Q: What are the two sequences?

A: The target is the bacterial ribonuclease VapC: MKYVLDTNACIRILKGDAPSMLRKIVCVSTDNVIIPAIVRFELYYGAYKRSRSAETLNKLNDFLETFEHADMDSRVGEIAGKLRADLERKGQPVGPYDLLIGATAISLGCILITHNKREFSRIDNLVVEDWEE

The starting binder is a nanobody, numbered sequentially along its chain: QVQLVETGGGLVQAGGSLRLSCAASGSISSIILVGWFRQAPGKEREFVATIFWSGDSAYYADSVKGRFTISRDNGKNMVYLQMHSLKPEDTAIYYCAAIRFGRRGGGFQYGYWGQGTQVTVSS

The predicted pose of the binder on its target:
């Protein structure tokens, strides 16, 4: 079973303040956890915005190296484009970064781990789990 | 890259208390979990308790829940195991161990271990 983490899930793991999330992440193979490039972008933005400390960046770099990485490729672009058009026609837009995260999970056949089921449930063909309960 | 040193073991009467300490050094900012394990003579090493390095979330084996408390002190890079209501079956070598970010492949594993400290609970 393979998983994609959204940005907030990563932050909760790094902060250590979500017990059920922490228990679940340490029980899965690191080869089966995937961090999308969009999530990597958001995590680096947060680190550089907050402190730019070498210690914070080193921890983030170690975190990101632990898991698999997924680039945004032409498949993700096509899926995201179609999803955005469909959602706009339904009057149910999703934020552009969340859309790209969801499209990555769909492209890879992965379960998306997120606490924001309300937004991600709008995306057809996306399997979502909340590890925070 | 991570060094762990346990202290605080000793001989104690049944019903007594001990506090074990684990000092961490090296590449400690990427530590995810620090845990305590124990191994009695002739037995397999077993999990006791673990705590996240960056937070206060802790998890315990059923056999020690309610009697043992794991905690940490950020200022001293220390993790503690407070043991109360000790029983003869708690007699073991207690090991501190860590999981850190930055290791690709397989599952998360306690890859860094201390040398252990002996706890002996007499009747």

Q: Where does it sit?

A: On a mostly helical face of the target, where hydrophobic Ile13, Leu22, Val26, Phe63 and Phe67 lie near acidic Glu55, Asp62 and Glu68. All three binder CDR loops take part. Every structure and change in binding here is a computed prediction, unconfirmed by experiment. Each variant is compared with the reference, the best design so far.

Q: What happens on swapping the binder's phenylalanine 101 to leucine, in CDR3?

A: It is expected to hurt. The ring rests against target Ile13, Asp62, Phe63 and Thr66. Leucine no longer reaches Ile13, so it probably underfills the pocket.

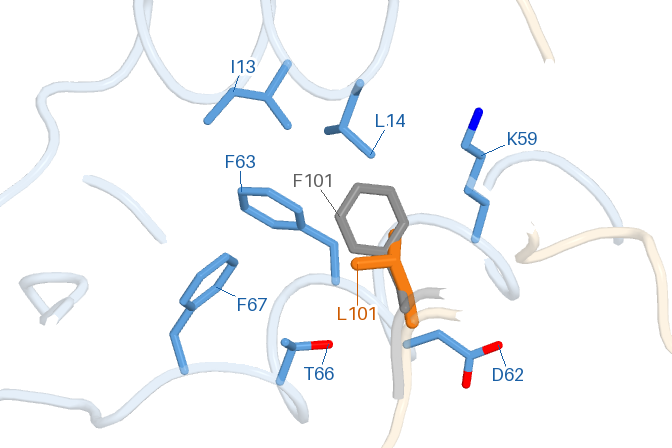
Phenylalanine 101 to leucine near target Ile13, Asp62, Phe63 and Thr66, with the old side chain gray, the new orange and the target blue. Dashes in these pictures mark polar contacts in a single prediction; some don't hold up in repeat predictions, and the text doesn't count them.

Q: And phenylalanine 52 to proline with tyrosine 59 to valine, in CDR2?

A: The pair is expected to hurt. Proline keeps target Leu22 and gains Gly16 but loses Val26, while valine only grazes Arg23, where tyrosine was packed. Removing either ring could be responsible.

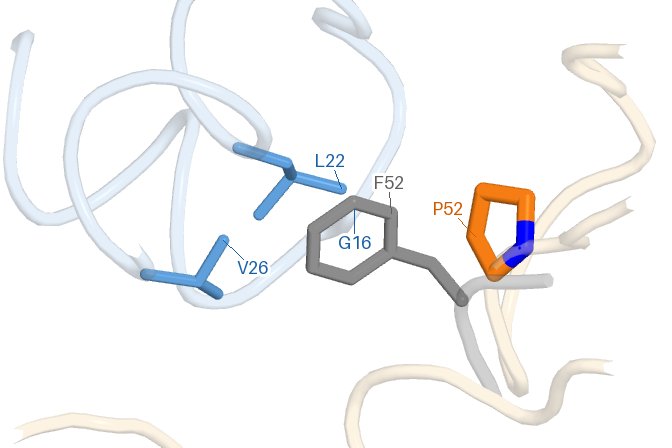
Phenylalanine 52 to proline beside target Gly16, Leu22 and Val26.

Q: What about glycine 107 to leucine, in CDR3?

A: This is expected to help greatly, and it becomes the reference. Glycine hardly meets the target's Val28 and Ser29, whereas leucine settles against both, probably burying loop surface that was left uncovered.

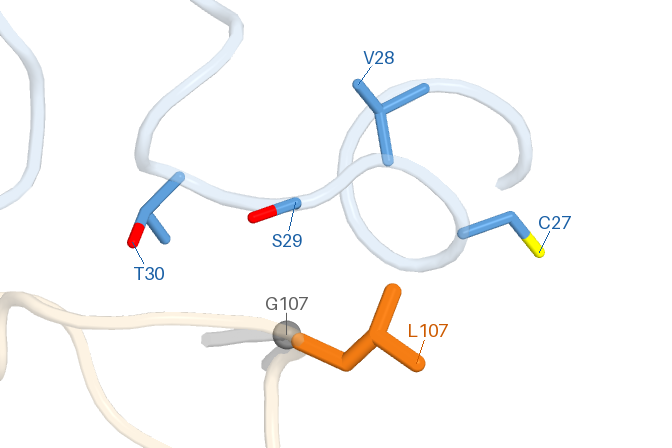
Glycine 107 to leucine beside target Val28 and Ser29.

Q: Serine 30 to threonine in CDR1, with serine 54 to threonine and glycine 102 to leucine?

A: Together they are expected to hurt badly, and no reliable placement of the binder emerges. In the reference, binder Ser30 hydrogen-bonds to target Asp62, Ser54 to the Gly16 backbone, and Gly102 to Asp62 and Thr66. Added bulk could crowd any of these close approaches.

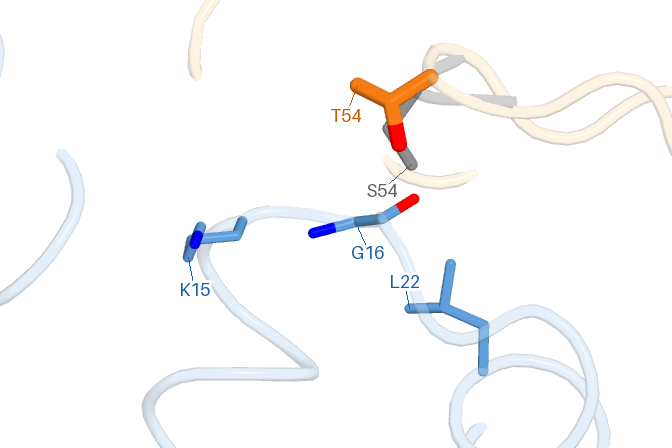
Serine 54 to threonine, overlaid on the reference pose, near target Lys15, Gly16 and Leu22.

Q: Leucine 33 to isoleucine, tyrosine 59 to phenylalanine and glycine 106 to arginine?

A: The set is expected to hurt a great deal. Isoleucine keeps the CDR1 contact with target Val26, but phenylalanine gives up the hydrogen bond and packing with Arg23. Arginine loses glycine's backbone bonds to target Thr30 and Asp31. The blame cannot be divided.

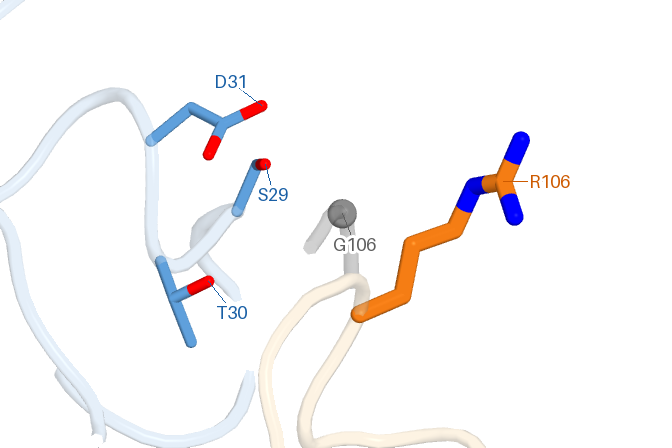
Glycine 106 to arginine near target Ser29, Thr30 and Asp31.

Q: Arginine 103 to valine with leucine 107 to glycine, in CDR3?

A: They are expected to hurt. Either residue at 103 only brushes target Thr30 and Thr66, while glycine surrenders the packing on Val28 and Ser29. Undoing the earlier leucine swap is the likelier cause.

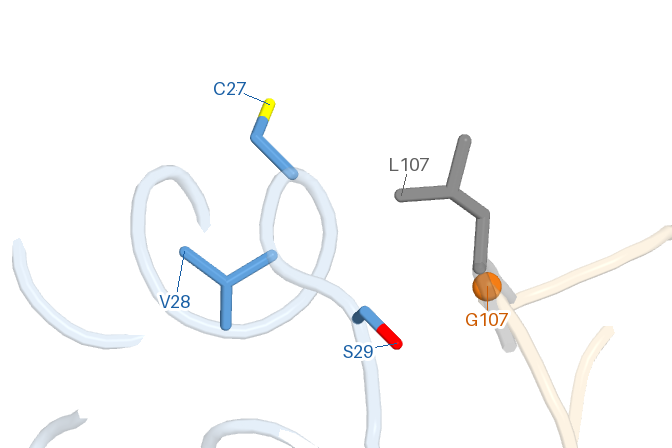
Leucine 107 to glycine beside target Cys27, Val28 and Ser29.

Q: Serine 29 to glycine, glycine 106 to asparagine and phenylalanine 108 to leucine?

A: Expect these to hurt severely. Binder position 29 leaves target Glu55, and 106 loses its bonds to Thr30 and Asp31. The ring at 108 spans target Ile25, Val26, Thr30, Thr66 and Phe67, of which leucine retains only Val26. The CDR3 losses look most serious, though none is isolated.

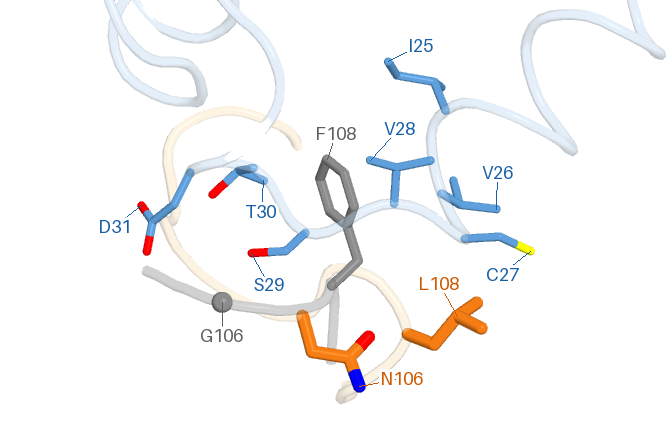
Phenylalanine 108 to leucine and glycine 106 to asparagine, along target Ile25 to Asp31.

Q: What does phenylalanine 101 to tyrosine do?

A: It is expected to hurt sharply. The binder shifts, and the ring trades target Ile13, Thr66 and Phe67 for Leu14 and Lys59. The added hydroxyl may be hard to accommodate in a largely hydrophobic pocket.

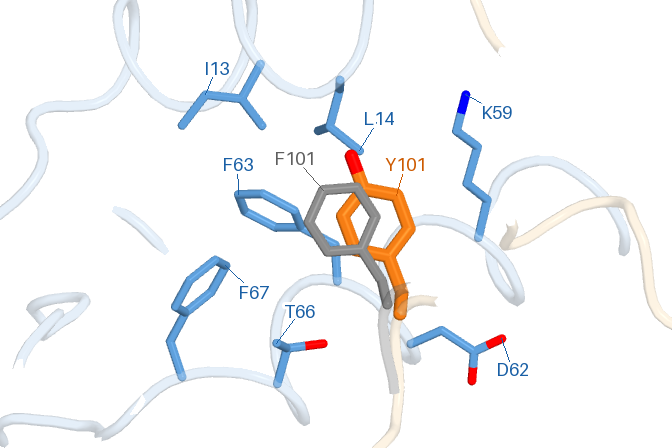
Phenylalanine 101 to tyrosine among target Ile13, Leu14, Lys59, Phe63, Thr66 and Phe67.

Q: And arginine 104 to phenylalanine, in CDR3?

A: That swap is expected to hurt. Arginine hydrogen-bonds to the backbone of target Glu65 and Phe67, while phenylalanine finds no lasting partner. This acidic edge seems to suit a positively charged hydrogen-bond donor.

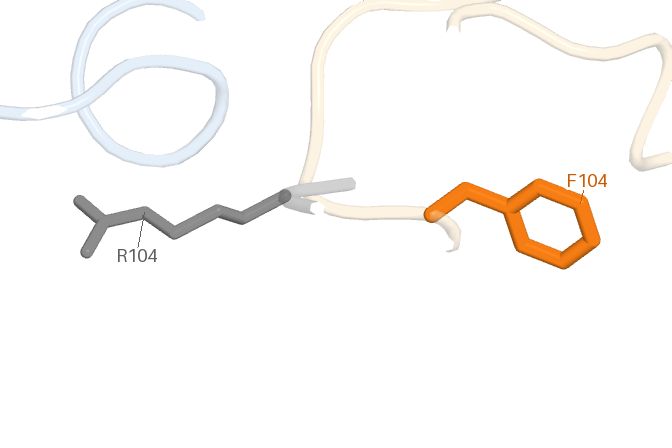
Arginine 104 to phenylalanine, with the old binder overlaid on the new pose and no target residue close enough to draw.

Q: Glycine 55 to methionine in CDR2, with arginine 103 to valine?

A: The pair is expected to help, and both swaps enter the reference. Methionine lies against target Pro19 and Leu22, where glycine had no stable contact, while position 103 stays marginal. New hydrophobic packing is the plausible source, though methionine is not tested alone.

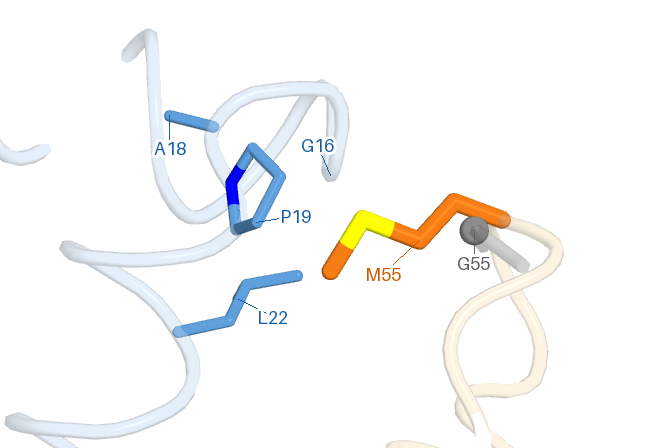
Glycine 55 to methionine beside target Gly16, Ala18, Pro19 and Leu22.

Q: Serine 54 to arginine with tyrosine 59 to phenylalanine?

A: This combination is expected to hurt. Arginine loses serine's hydrogen bond to target Gly16 and brings positive charge near Lys59. Phenylalanine gains packing on target Arg23, which points suspicion toward position 54.

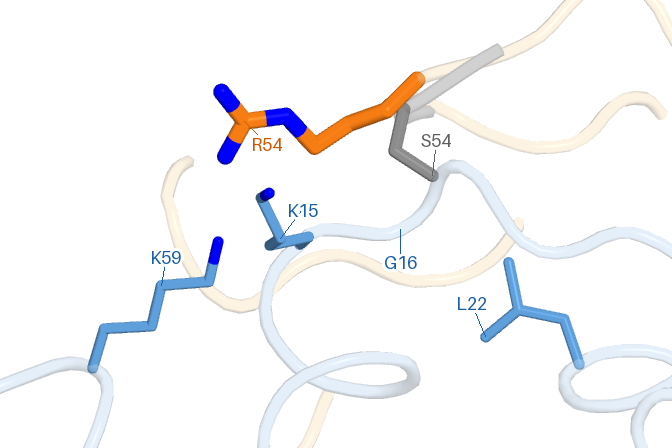
Serine 54 to arginine near target Lys15, Gly16, Leu22 and Lys59.

Q: What about serine 29 to glycine alone?

A: It is expected to make little difference. Packing on target Glu55 gives way to a faint touch on Lys59, so that CDR1 contact seems dispensable.

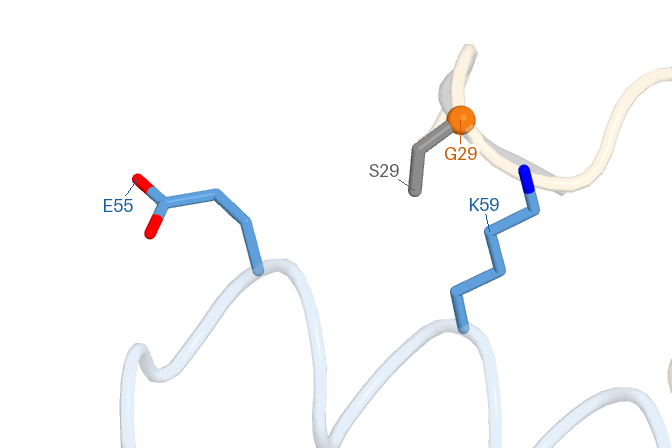
Serine 29 to glycine near target Glu55 and Lys59.

Q: And serine 29 to arginine?

A: Predicted binding is about unchanged, so the reference stays. Arginine packs against target Glu55 and Lys59 and forms a salt bridge with Glu55. Competition from water and the nearby positive lysine may cancel the benefit.

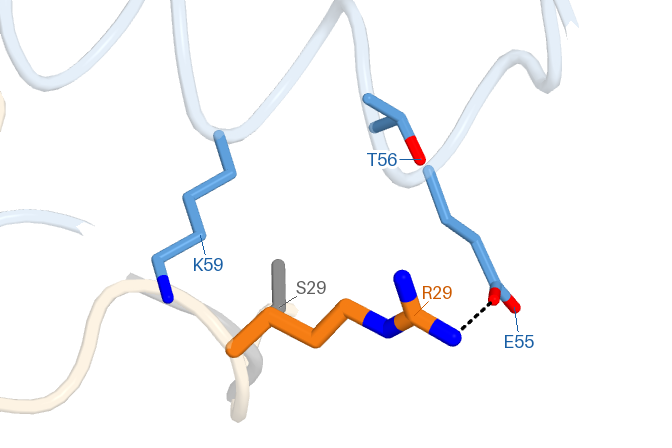
Serine 29 to arginine near target Glu55, Thr56 and Lys59.

Q: Methionine 55 to serine, arginine 104 to serine and phenylalanine 108 to glycine?

A: These are expected to hurt heavily. Position 55 leaves target Pro19 and Leu22, and 104 loses a salt bridge with Glu68. Glycine at 108 makes a backbone bond to target Val26, probably poor compensation for the ring's broad packing. Each loss may contribute.

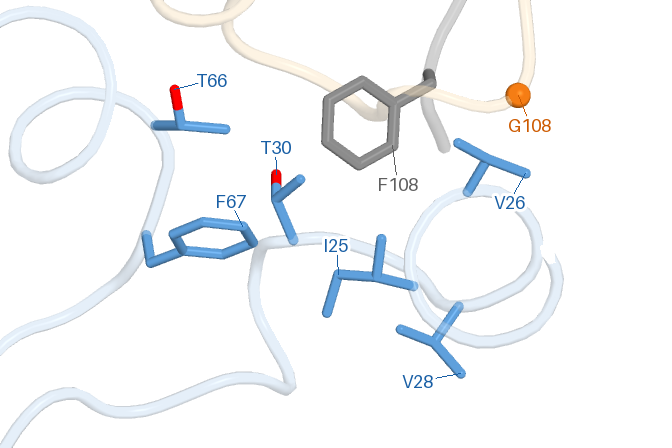
Phenylalanine 108 to glycine among target Ile25, Val26, Thr30, Thr66 and Phe67.

Q: Isoleucine 28 to threonine, serine 29 to proline and phenylalanine 101 to tryptophan?

A: The trio is expected to help and becomes the reference. The contacts do not explain why: binder position 28 stays off the target, proline still meets Glu55, and tryptophan touches the same residues as phenylalanine. A fuller pocket or a stiffer CDR1 is possible.

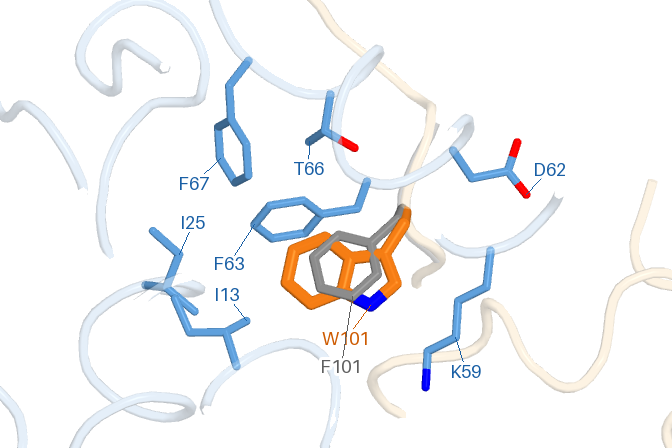
Phenylalanine 101 to tryptophan among target Ile13, Asp62, Phe63, Thr66 and Phe67.

Q: Tryptophan 101 to isoleucine with leucine 107 to methionine?

A: They are expected to hurt markedly. Methionine extends its packing from the target's Ser29 to Cys27 and Val28, but isoleucine loses Ile13, Thr66 and Phe67. As with leucine at 101, an underfilled pocket is the likely problem.

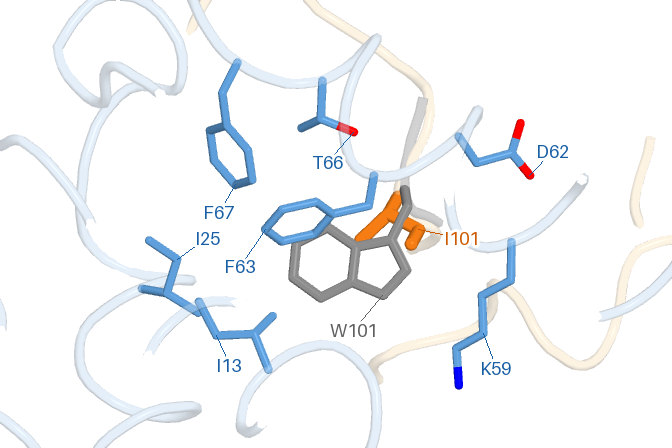
Tryptophan 101 to isoleucine among target Ile13, Asp62, Phe63, Thr66 and Phe67.

Q: Glycine 106 to arginine by itself?

A: It is expected to hurt. Glycine's backbone bonds to target Thr30 are replaced by one to the target's Ser29, which binder Leu107 stops packing against. The loop probably needs glycine's small size or flexibility to lie close.

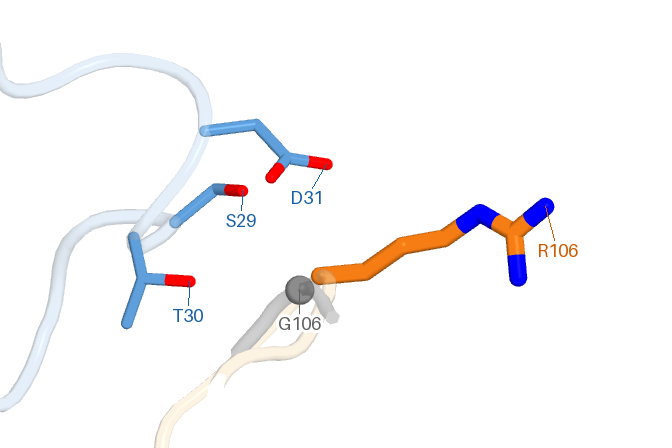
Glycine 106 to arginine beside target Ser29, Thr30 and Asp31.

Q: And glycine 102 to serine?

A: This is expected to hurt drastically, leaving no trustworthy pose. Glycine's backbone hydrogen-bonds to target Asp62 and Thr66, apparently with no room for even a small side chain. That would also fit the variant carrying leucine here.

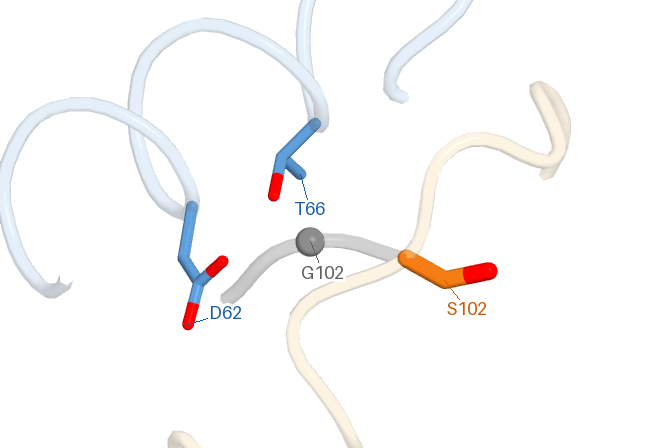
Glycine 102 to serine beside target Asp62 and Thr66.

Q: Which design comes out best overall?

A: The one carrying Thr28, Pro29, Met55, Trp101, Val103 and Leu107. It is predicted to bind far better than the start, with a confidently modelled interface: QVQLVETGGGLVQAGGSLRLSCAASGSTPSIILVGWFRQAPGKEREFVATIFWSMDSAYYADSVKGRFTISRDNGKNMVYLQMHSLKPEDTAIYYCAAIRWGVRGGLFQYGYWGQGTQVTVSS

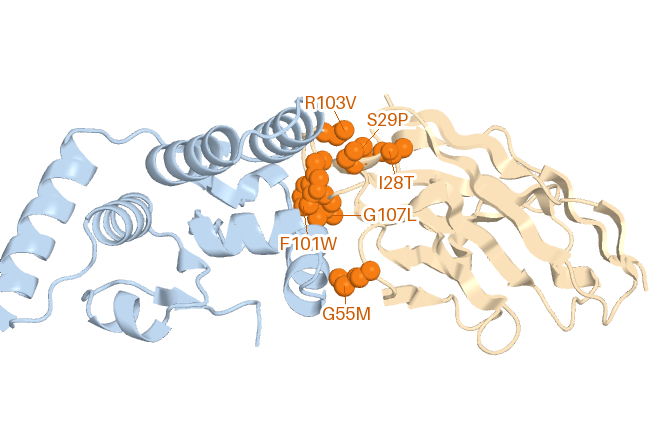
The final complex, with the target pale blue, the binder pale orange and side chains that differ from the start as orange spheres.

Q: What does this target want from a binder?

A: The predictions favor hydrophobic packing around a closely fitted CDR3 backbone. Binder position 101 suits tryptophan or phenylalanine, against target Ile13, Phe63 and Phe67, and leucine at 107 gives the clearest single gain. Glycines at 102 and 106 keep backbone hydrogen bonds within reach, and Arg104 suits the edge near target Glu68.

Combined swaps give less certain support to binder Phe108 and Phe52 over target Val26, methionine at 55 over Pro19 and Leu22, and a small Ser54 beside Gly16. Binder Ser30 and Arg100 hold target Asp62 in the model, though neither is tested alone. Position 29 is tolerant, and a salt bridge there adds little.

The predictions argue against tyrosine or smaller aliphatic residues at 101, side chains at 102 or 106, losing the arginine at 104, and probably positive charge at 54, near the target's Lys59.